# Fitting a nanobody to Elongin-B

How does a protein loop grip a surface that mixes oily side chains, charges and exposed backbone? Burying hydrocarbon is favorable, but polar groups stripped of water need new partners. This site on Elongin-B from aphids (Aphidomorpha), where a strand runs beside a helix, poses that problem. All structures and binding effects described here are computed predictions, and none is measured.

Target: MDAFMMIQRKKVTIFTDAKDNILVHELKKMISRILKVAPQNQQLFYKDEIMDENKTLSDCGLNATIAKAQSPALVGLALRMDDGEFEPLELIPYSSPPELPYVMKNQETNGQEPPM

Starting nanobody: EVQLVESGGGLVQAGGSLRLFCAASGFTVSSYTTAWLRQAPGKRREWVADITPDGSTYYADSVKDRFTISRDNAKNTVSLQMNSLKPEDTAIYFCARASRYNIPGSTNPVLLIDYWGQGTQVTVSS

A model of the two together, with the target as the first chain:
């Protein structure tokens, strides 16, 4: 049965589905093909807990009953840094839209520069 | 700079129609997948529809046959025609630039989203 998920790392989001009986390691292999990061350099999180790569998605609580297309599960992704440690998990809320540059930003010097 | 700006949202009665527009700048819409997603109050973002560079269109089951995505290459815009609206369609609608991937063993294509619009509110009253 298919579990739908959003895999989020900082501003980047991967929307995907997978059988809920696959291993977490298989999900890391999929991410590796997209982001070009080896599975060993990935750390996945569900509900603030590290997903053990030797468990199935369902064993981590990520199953098709909960993770539907209209309400996909949120999976956090942290990548290993050059120093060998994983980056902190930083997820961007979806309610934080990109900046609105037309009216507010690109007219900052609209003939009358404000003092800065 | 890549930008996506949504417009066309508003208040509409159930059964009504709205057309959303996504104006793109900094890239050519025909070179990327453009997706519409929505976020209802208290929910996570849900994929709604997308259109690929070759013009193929895809829809979530919840909106299939009611919504139509289209692209105007001359205006560099993507639009979402929403018909037969239901209160459940109430959400902030975002357009996004994406890449599609076909991954062996995956049931559906995977979407990598790298840019989002600011969103436009659609409210469907009973």
């Amino acid at each position: 049965m298919d579990a739908f998920m959003m895999i989020q790392r900082k501003k980047v989001t991967i929307f995907t589905d997978a059988k809920d009986n696959i291993l977490v390691h298989e999900l890391k292999k999929m991410i590796s093909r997209i982001l070009k990061v080896a599975p060993q350099n990935q750390q996945l999180f569900y509900k603030d807990e590290i997903m053990d790569e030797n468990k199935t998605l369902s064993d981590c609580g990520l199953n098709a009953t909960i993770a539907k297309a209209q309400s996909p599960a949120l999976v956090g992704l942290a990548l290993r840094m050059d120093d060998g440690e994983f980056e902190p998990l930083e997820l961007i809320p979806y309610s934080s839209p990109p900046e609105l540059p037309y009216v507010m930003k690109n007219q900052e010097t609209n003939g009358q520069e404000p003092p800065m | 700079e890549v930008q996506l700006v949504e417009s066309g949202g508003g208040l509409v009665q159930a059964g009504g129609s709205l057309r959303l527009f996504c104006a793109a700048s900094g890239f050519t819409v025909s070179s990327y997948t453009t997706a519409w997603l929505r976020q209802a109050p208290g929910k996570r973002r849900e994929w709604v529809a997308d259109i690929t560079p070759d013009g193929s269109t895809y829809y979530a089951d919840s909106v299939k046959d009611r919504f139509t995505i289209s692209r105007d290459n001359a205006k560099n815009t993507v639009s979402l025609q929403m018909n037969s609206l239901k209160p459940e369609d109430t959400a902030i609608y975002f357009c996004a630039r994406a890449s599609r991937y076909n991954i062996p063993g995956s049931t559906n294509p995977v979407l990598l989203i790298d840019y989002w619009g600011q969103g436009t509110q659609v409210t469907v009253s009973s």

Numbering is sequential along each chain, not by antibody convention. The nanobody's third binding loop, CDR3, lies along the target strand from Val12 to Asp17 and reaches helix residues Met30, Arg33, Ile34 and Leu35. Each candidate mutates the running best, initially this nanobody.

## P104K+L112R

What does added positive charge do? The candidate ranks worse. Binder Leu112 nestles against target Val12, Ile14, Ile34 and Leu35; arginine gives up Val12, though it hydrogen-bonds to the Ile34 backbone. Binder Lys104 only grazes target Arg33, where proline rested. New bonds to target Asp17 apparently cannot compensate.

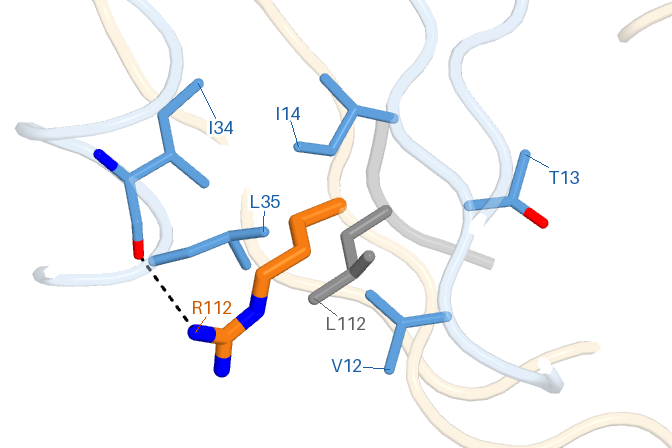
L112R beside target Val12, Ile14, Ile34 and Leu35, with the old side chain gray, the new one orange and target residues blue. These views use one predicted model apiece and draw its polar contacts as dashes; a bond that most other predictions lack is treated as absent in the text.

## N108T+L112E

What about negative charge, paired with a threonine? This also ranks worse. Binder Thr108 bonds to target Asp17 as asparagine did, adding a backbone bond, while binder Glu112 loses target Leu35. A carboxylate among oily side chains is the likelier liability.

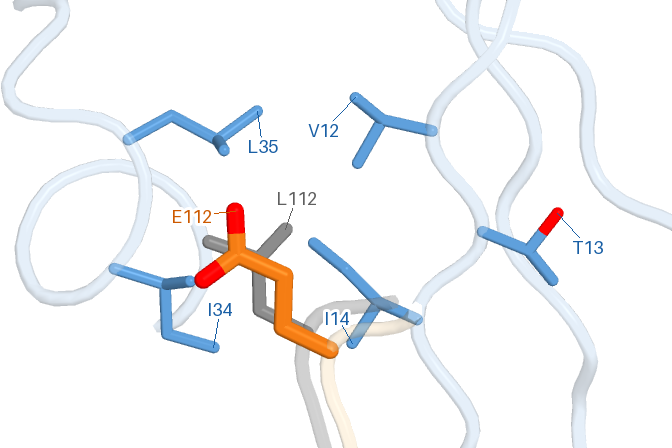
L112E beside target Val12, Ile14, Ile34 and Leu35.

## L111W+L112N

Can tryptophan and asparagine replace neighboring leucines? The pair ranks far worse, with no reliable predicted placement. Binder Leu111 ordinarily pairs its backbone with target Phe15. Bulk there, or polarity at 112, may disrupt the fit.

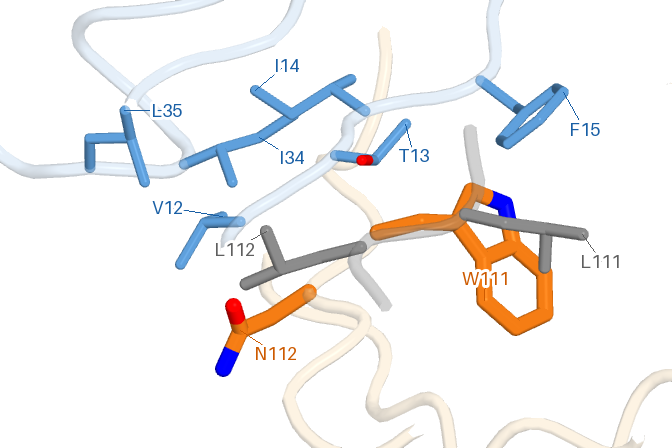
L111W+L112N overlaid on the earlier pose, near target Ile14, Phe15 and Ile34.

## L111I+L112I

Does it matter if both leucines become their isomer? It does: the candidate ranks far worse, and its position is uncertain. Isoleucine is similarly oily but branches nearer the backbone, suggesting that shape matters along the target strand.

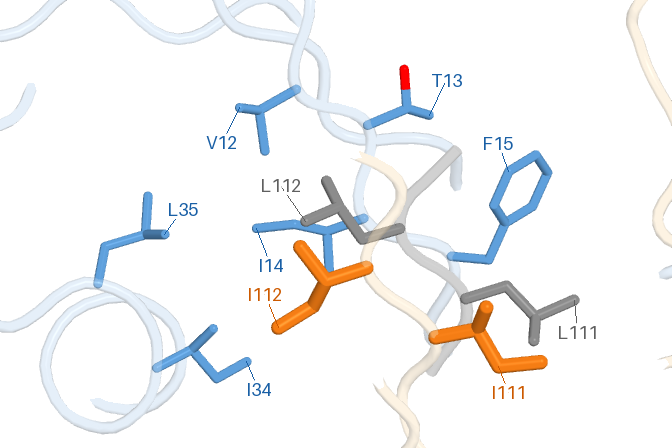
L111I+L112I near target Val12, Ile14, Phe15 and Ile34.

## V110Y+L112V

Suppose one side chain grows while another shrinks? The result ranks far worse, leaving no trustworthy complex. Tyrosine may crowd target Thr16 and Ile34, where binder Val110 sits, while valine may lack the reach of binder Leu112.

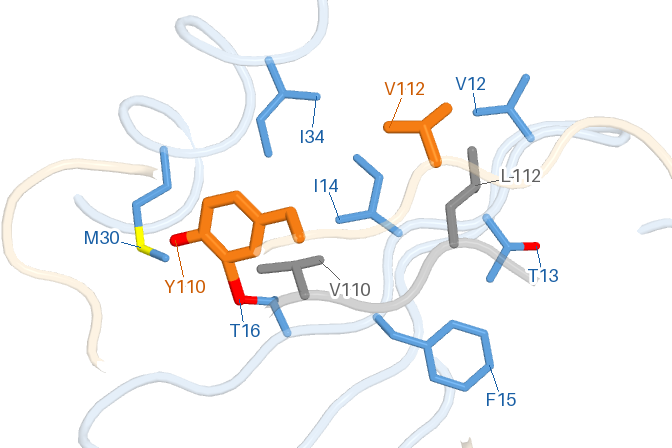
V110Y+L112V near target Ile14, Thr16 and Ile34.

## Y101M+I113W

What if an aromatic side chain leaves one position and another appears elsewhere? This ranks far worse. In the running best, binder Tyr101 meets target Ile34, and binder Ile113 pairs backbones with target Thr13 while touching Phe15. Without a dependable new structure, neither mutation can be singled out.

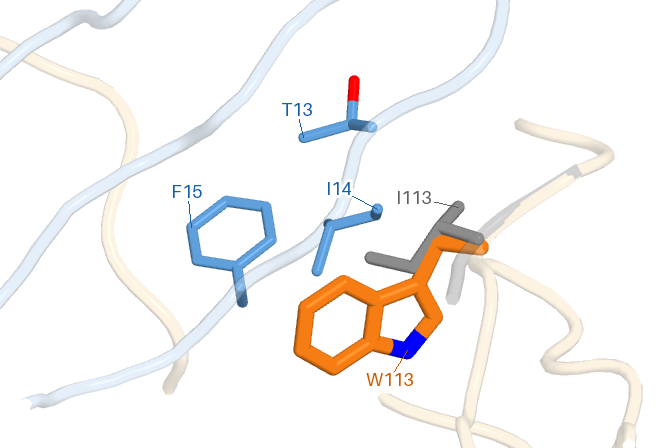
I113W overlaid on the earlier pose, beside target Thr13, Ile14 and Phe15.

## P109L+V110D

How do leucine and aspartate fare mid-loop? They rank far worse, and no convincing arrangement emerges. Binder Pro109 only brushes target Phe15, so suspicion falls more on introducing charge where binder Val110 meets target Thr16 and Ile34.

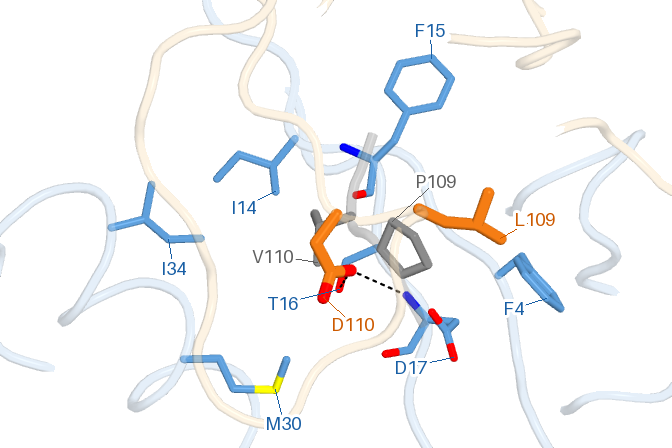
P109L+V110D near target Phe15, Thr16, Asp17 and Ile34.

## P104A+L112I

What happens when isoleucine at 112 comes with alanine at 104? The candidate ranks worse. Binder Ile112 keeps target Ile14 and Ile34 but misses Val12 and Leu35, and alanine scarcely reaches target Arg33. The nanobody shifts, drawing its Tyr101 and Val110 off target Ile34. Looser packing plausibly explains the decline.

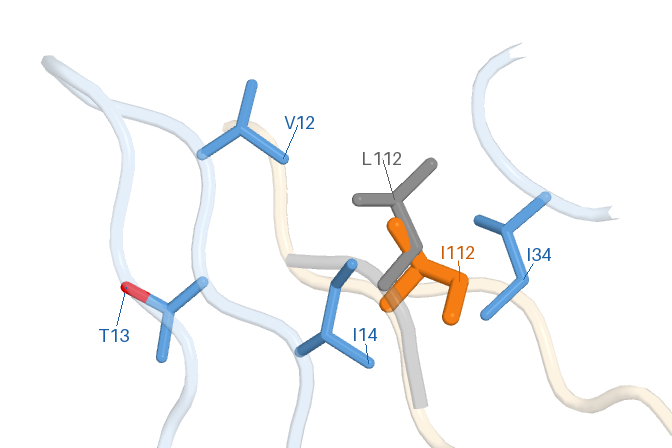
L112I near target Val12, Ile14 and Ile34, with the old binder overlaid on the new pose.

## T107D+I113Y

Is there room for aspartate and tyrosine along the strand? Together they rank worse. Binder Asp107 loses threonine's faint contact with target Asp2 and Asp17, perhaps through repulsion. Binder Tyr113 preserves isoleucine's interactions, but the pose shifts, separating binder Leu37, Glu46 and Leu112 from target Phe15, Gln70 and Val12, respectively.

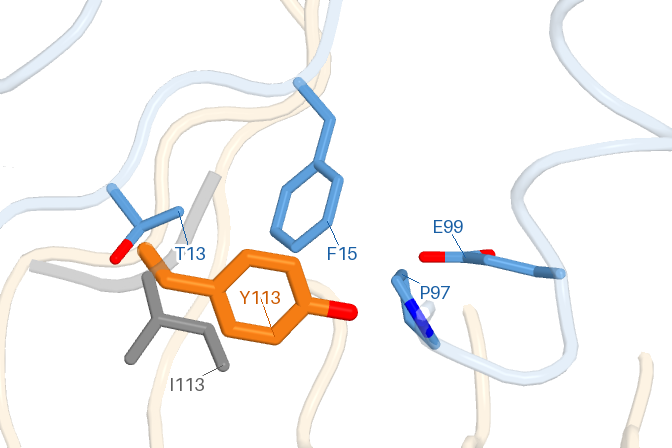
I113Y near target Thr13, Phe15 and Pro97, with the old binder overlaid on the new pose.

## N108G+P109L

What comes of adding a glycine and removing a proline? This candidate ranks better and becomes the running best. Binder Gly108 surrenders asparagine's hydrogen bond to target Asp17, and Leu109, like proline, only skims the target. However, binder Thr107 now bonds to target Asp17 through backbone and side chain, and binder Gln39 reaches target Pro97. A freer backbone may let the loop settle differently, though neither mutation is tested alone.

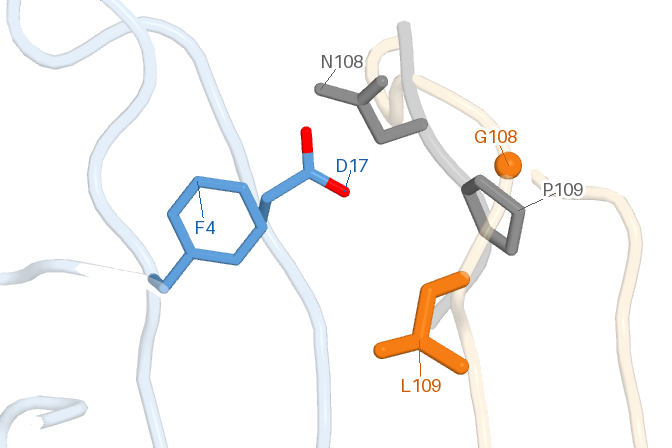
N108G+P109L near target Phe4 and Asp17.

## S106H+I113Q

How does this loop take histidine and glutamine? It ranks far worse. Binder Gln113 pairs backbones with target Lys11 instead of Thr13 and leaves Phe15, suggesting a slipped strand alignment. Binder His106 bonds to target Asp17's backbone and touches Met30, but binder Thr107 loses its bonds to that aspartate.

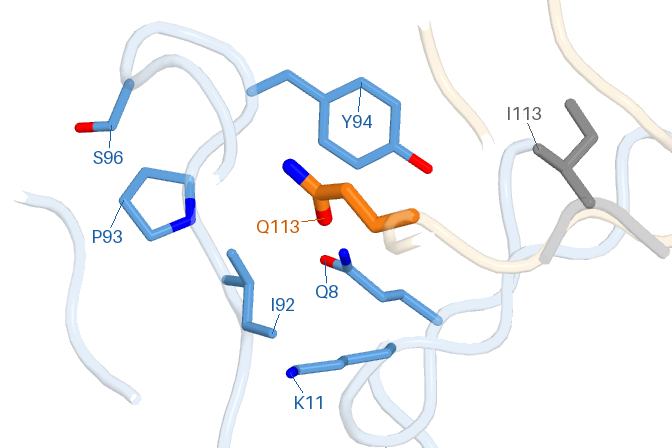
I113Q near target Lys11, Ile92 and Tyr94, with the old binder overlaid on the new pose.

## L109N+Y115F

Can mutations at the fringe matter? These rank better and are carried forward in the running best. Binder Asn109, like leucine, only grazes target Phe15 and Thr16, and neither ring at binder position 115 holds a steady contact. The pose shifts and binder Gln39 leaves target Pro97. The contacts do not explain the gain.

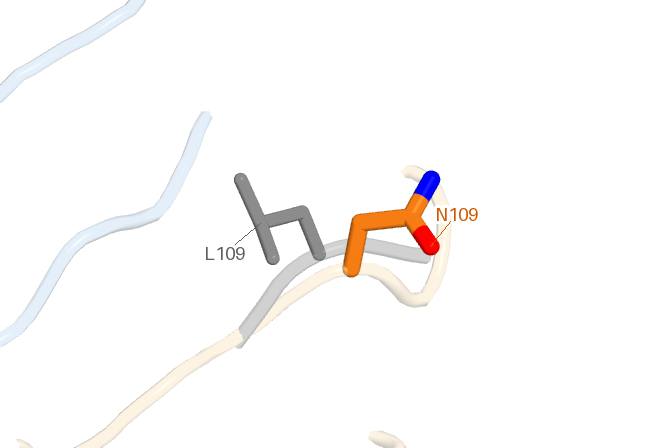
L109N, with no target residue close enough to draw.

## T107R+L111F

What do arginine and phenylalanine bring to the strand? They yield a candidate that ranks far worse. Binder Arg107 gains a salt bridge to target Asp2, and binder Phe111 adds packing against target Phe15, but threonine's side-chain bond to target Asp17 disappears. That loss, or the extra bulk, may outweigh the additions.

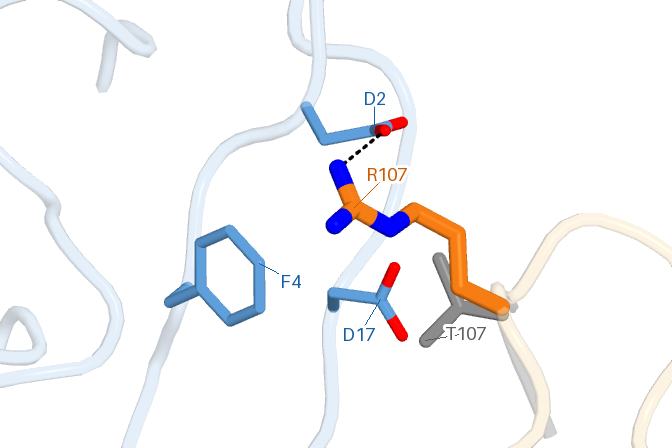
T107R beside target Asp2, Phe4 and Asp17.

## P104G+S106T

What about glycine and threonine earlier in the loop? The combination ranks worse. Binder Gly104 abandons proline's contact with target Arg33, and binder residue 106 moves from target Asp17 to Ile22. Binder Thr107 trades target Asp17 for Met30, and new backbone bonds from binder Gly108 and Asn109 seem insufficient recompense.

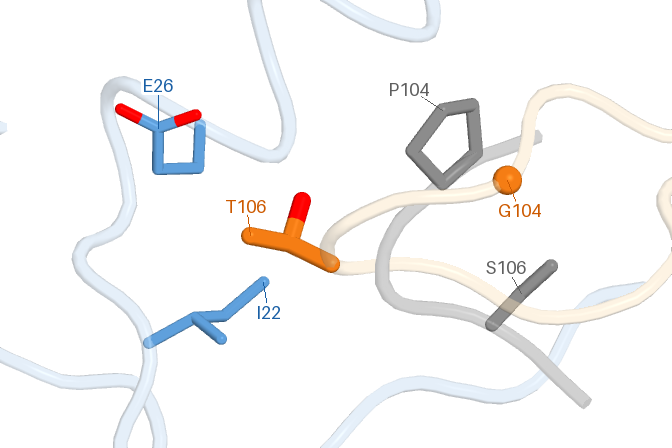
P104G+S106T near target Ile22 and Glu26, with the old binder overlaid on the new pose.

## S106K+L112D

Can the loop accommodate opposite charges? This version ranks far worse and cannot be placed reliably. Lysine might suit target Asp17, which binder Ser106 touches, but aspartate at 112 probably pays heavily for shedding water in leucine's hydrophobic seat.

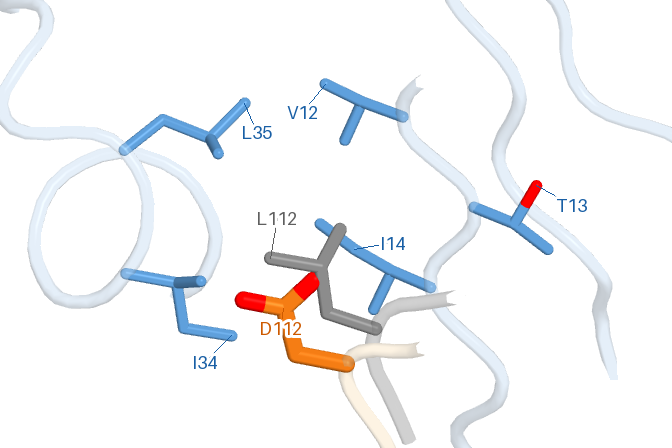
L112D beside target Val12, Ile14, Ile34 and Leu35.

## Y101F+S106D

What if tyrosine loses its hydroxyl and serine becomes an acid? The ranking is far worse. Binder Phe101 retains target Ile34, but binder Asp106 leaves target Asp17 for Lys19 and Ile22, and binder Thr107 also lets go of that aspartate. Repulsion may contribute, although a similar rearrangement accompanies neutral threonine at 106.

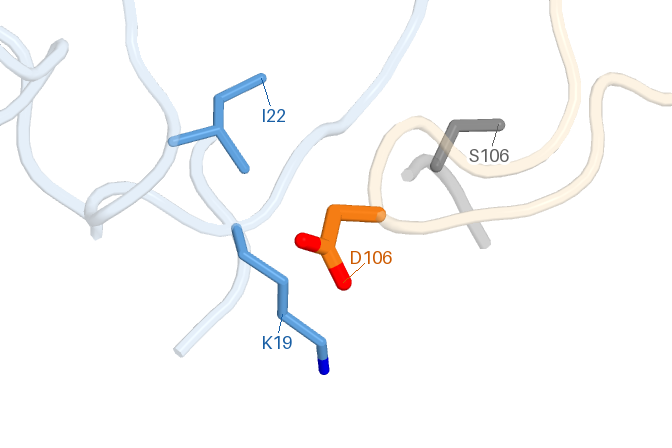
S106D near target Lys19 and Ile22, with the old binder overlaid on the new pose.

## I103K+L111H

How do lysine and histidine serve in place of hydrocarbon? They rank far worse, with no dependable structure. Binder Ile103 lies against target Met30, Arg33 and Ile34, where lysine would meet both grease and like charge. Histidine might also disturb backbone pairing with target Phe15.

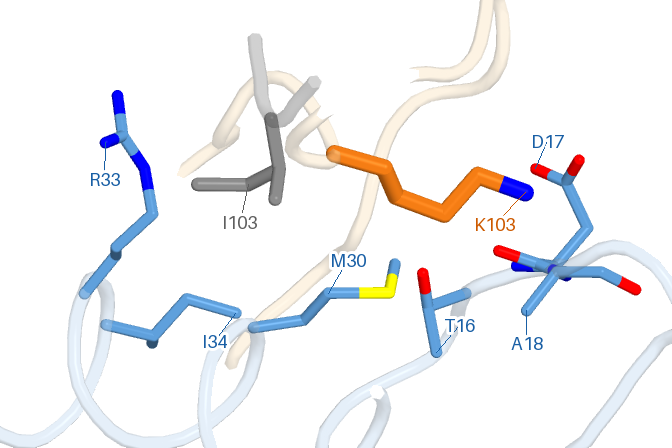
I103K overlaid on the earlier pose, beside target Met30, Arg33 and Ile34.

## Y101W+N109D

What follows from a larger ring and an added acid? The candidate ranks far worse. Binder Trp101 still meets target Ile34, and binder Asp109 remains peripheral. Despite new hydrogen bonds elsewhere, binder Ser106 and Thr107 lose packing against target Asp17, and binder Leu112 loses target Val12. Either bulk or charge could drive this shift.

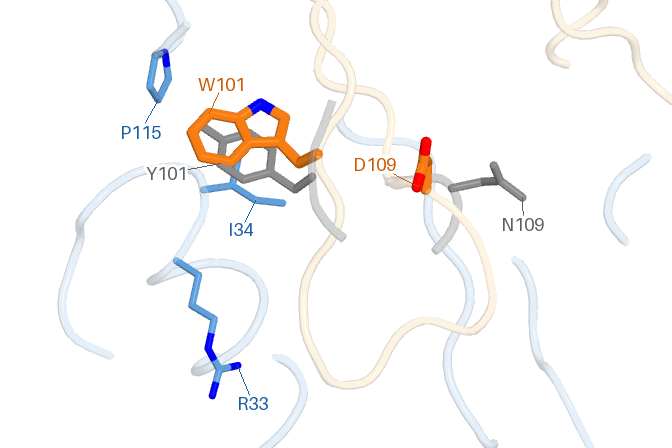
Y101W+N109D near target Arg33, Ile34 and Pro115.

## What this target wants

The overall best carries N108G+P109N+Y115F. It ranks far better than the starting nanobody, and its interface is confidently predicted.

Its sequence: EVQLVESGGGLVQAGGSLRLFCAASGFTVSSYTTAWLRQAPGKRREWVADITPDGSTYYADSVKDRFTISRDNAKNTVSLQMNSLKPEDTAIYFCARASRYNIPGSTGNVLLIDFWGQGTQVTVSS

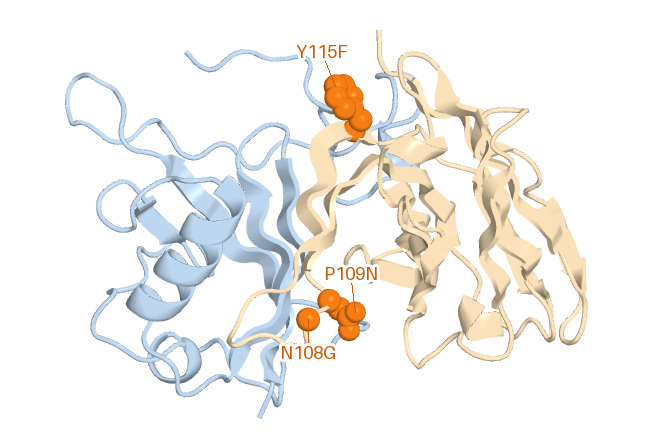
The whole final complex, with the target pale blue, the binder pale orange and side chains differing from the start as orange spheres.

The predictions favor a CDR3 whose Leu111 and Ile113 pair backbones with target Phe15 and Thr13. Between them, binder Leu112 fills the hydrophobic patch of target Val12, Ile14, Ile34 and Leu35. Every candidate replacing that leucine ranks lower, although each carries a second mutation.

Largely nonpolar side chains surround this core. Binder Tyr101, Ile103 and Pro104 cover the target helix, and binder Val110 meets target Thr16. From the nanobody framework, Leu37 and Trp116 lie against target Phe15, while Arg44, Arg45 and Glu46 reach target Pro72, Tyr94 and Gln70.

At target Asp17, the models favor small, neutral partners: binder Ser106 and hydrogen-bonding Thr107, followed by flexible Gly108. They disfavor designs with charge at binder positions 103, 110 or 112, altered branching or extra bulk at 111–113, or new contacts bought by pulling Thr107 away from the target's aspartate.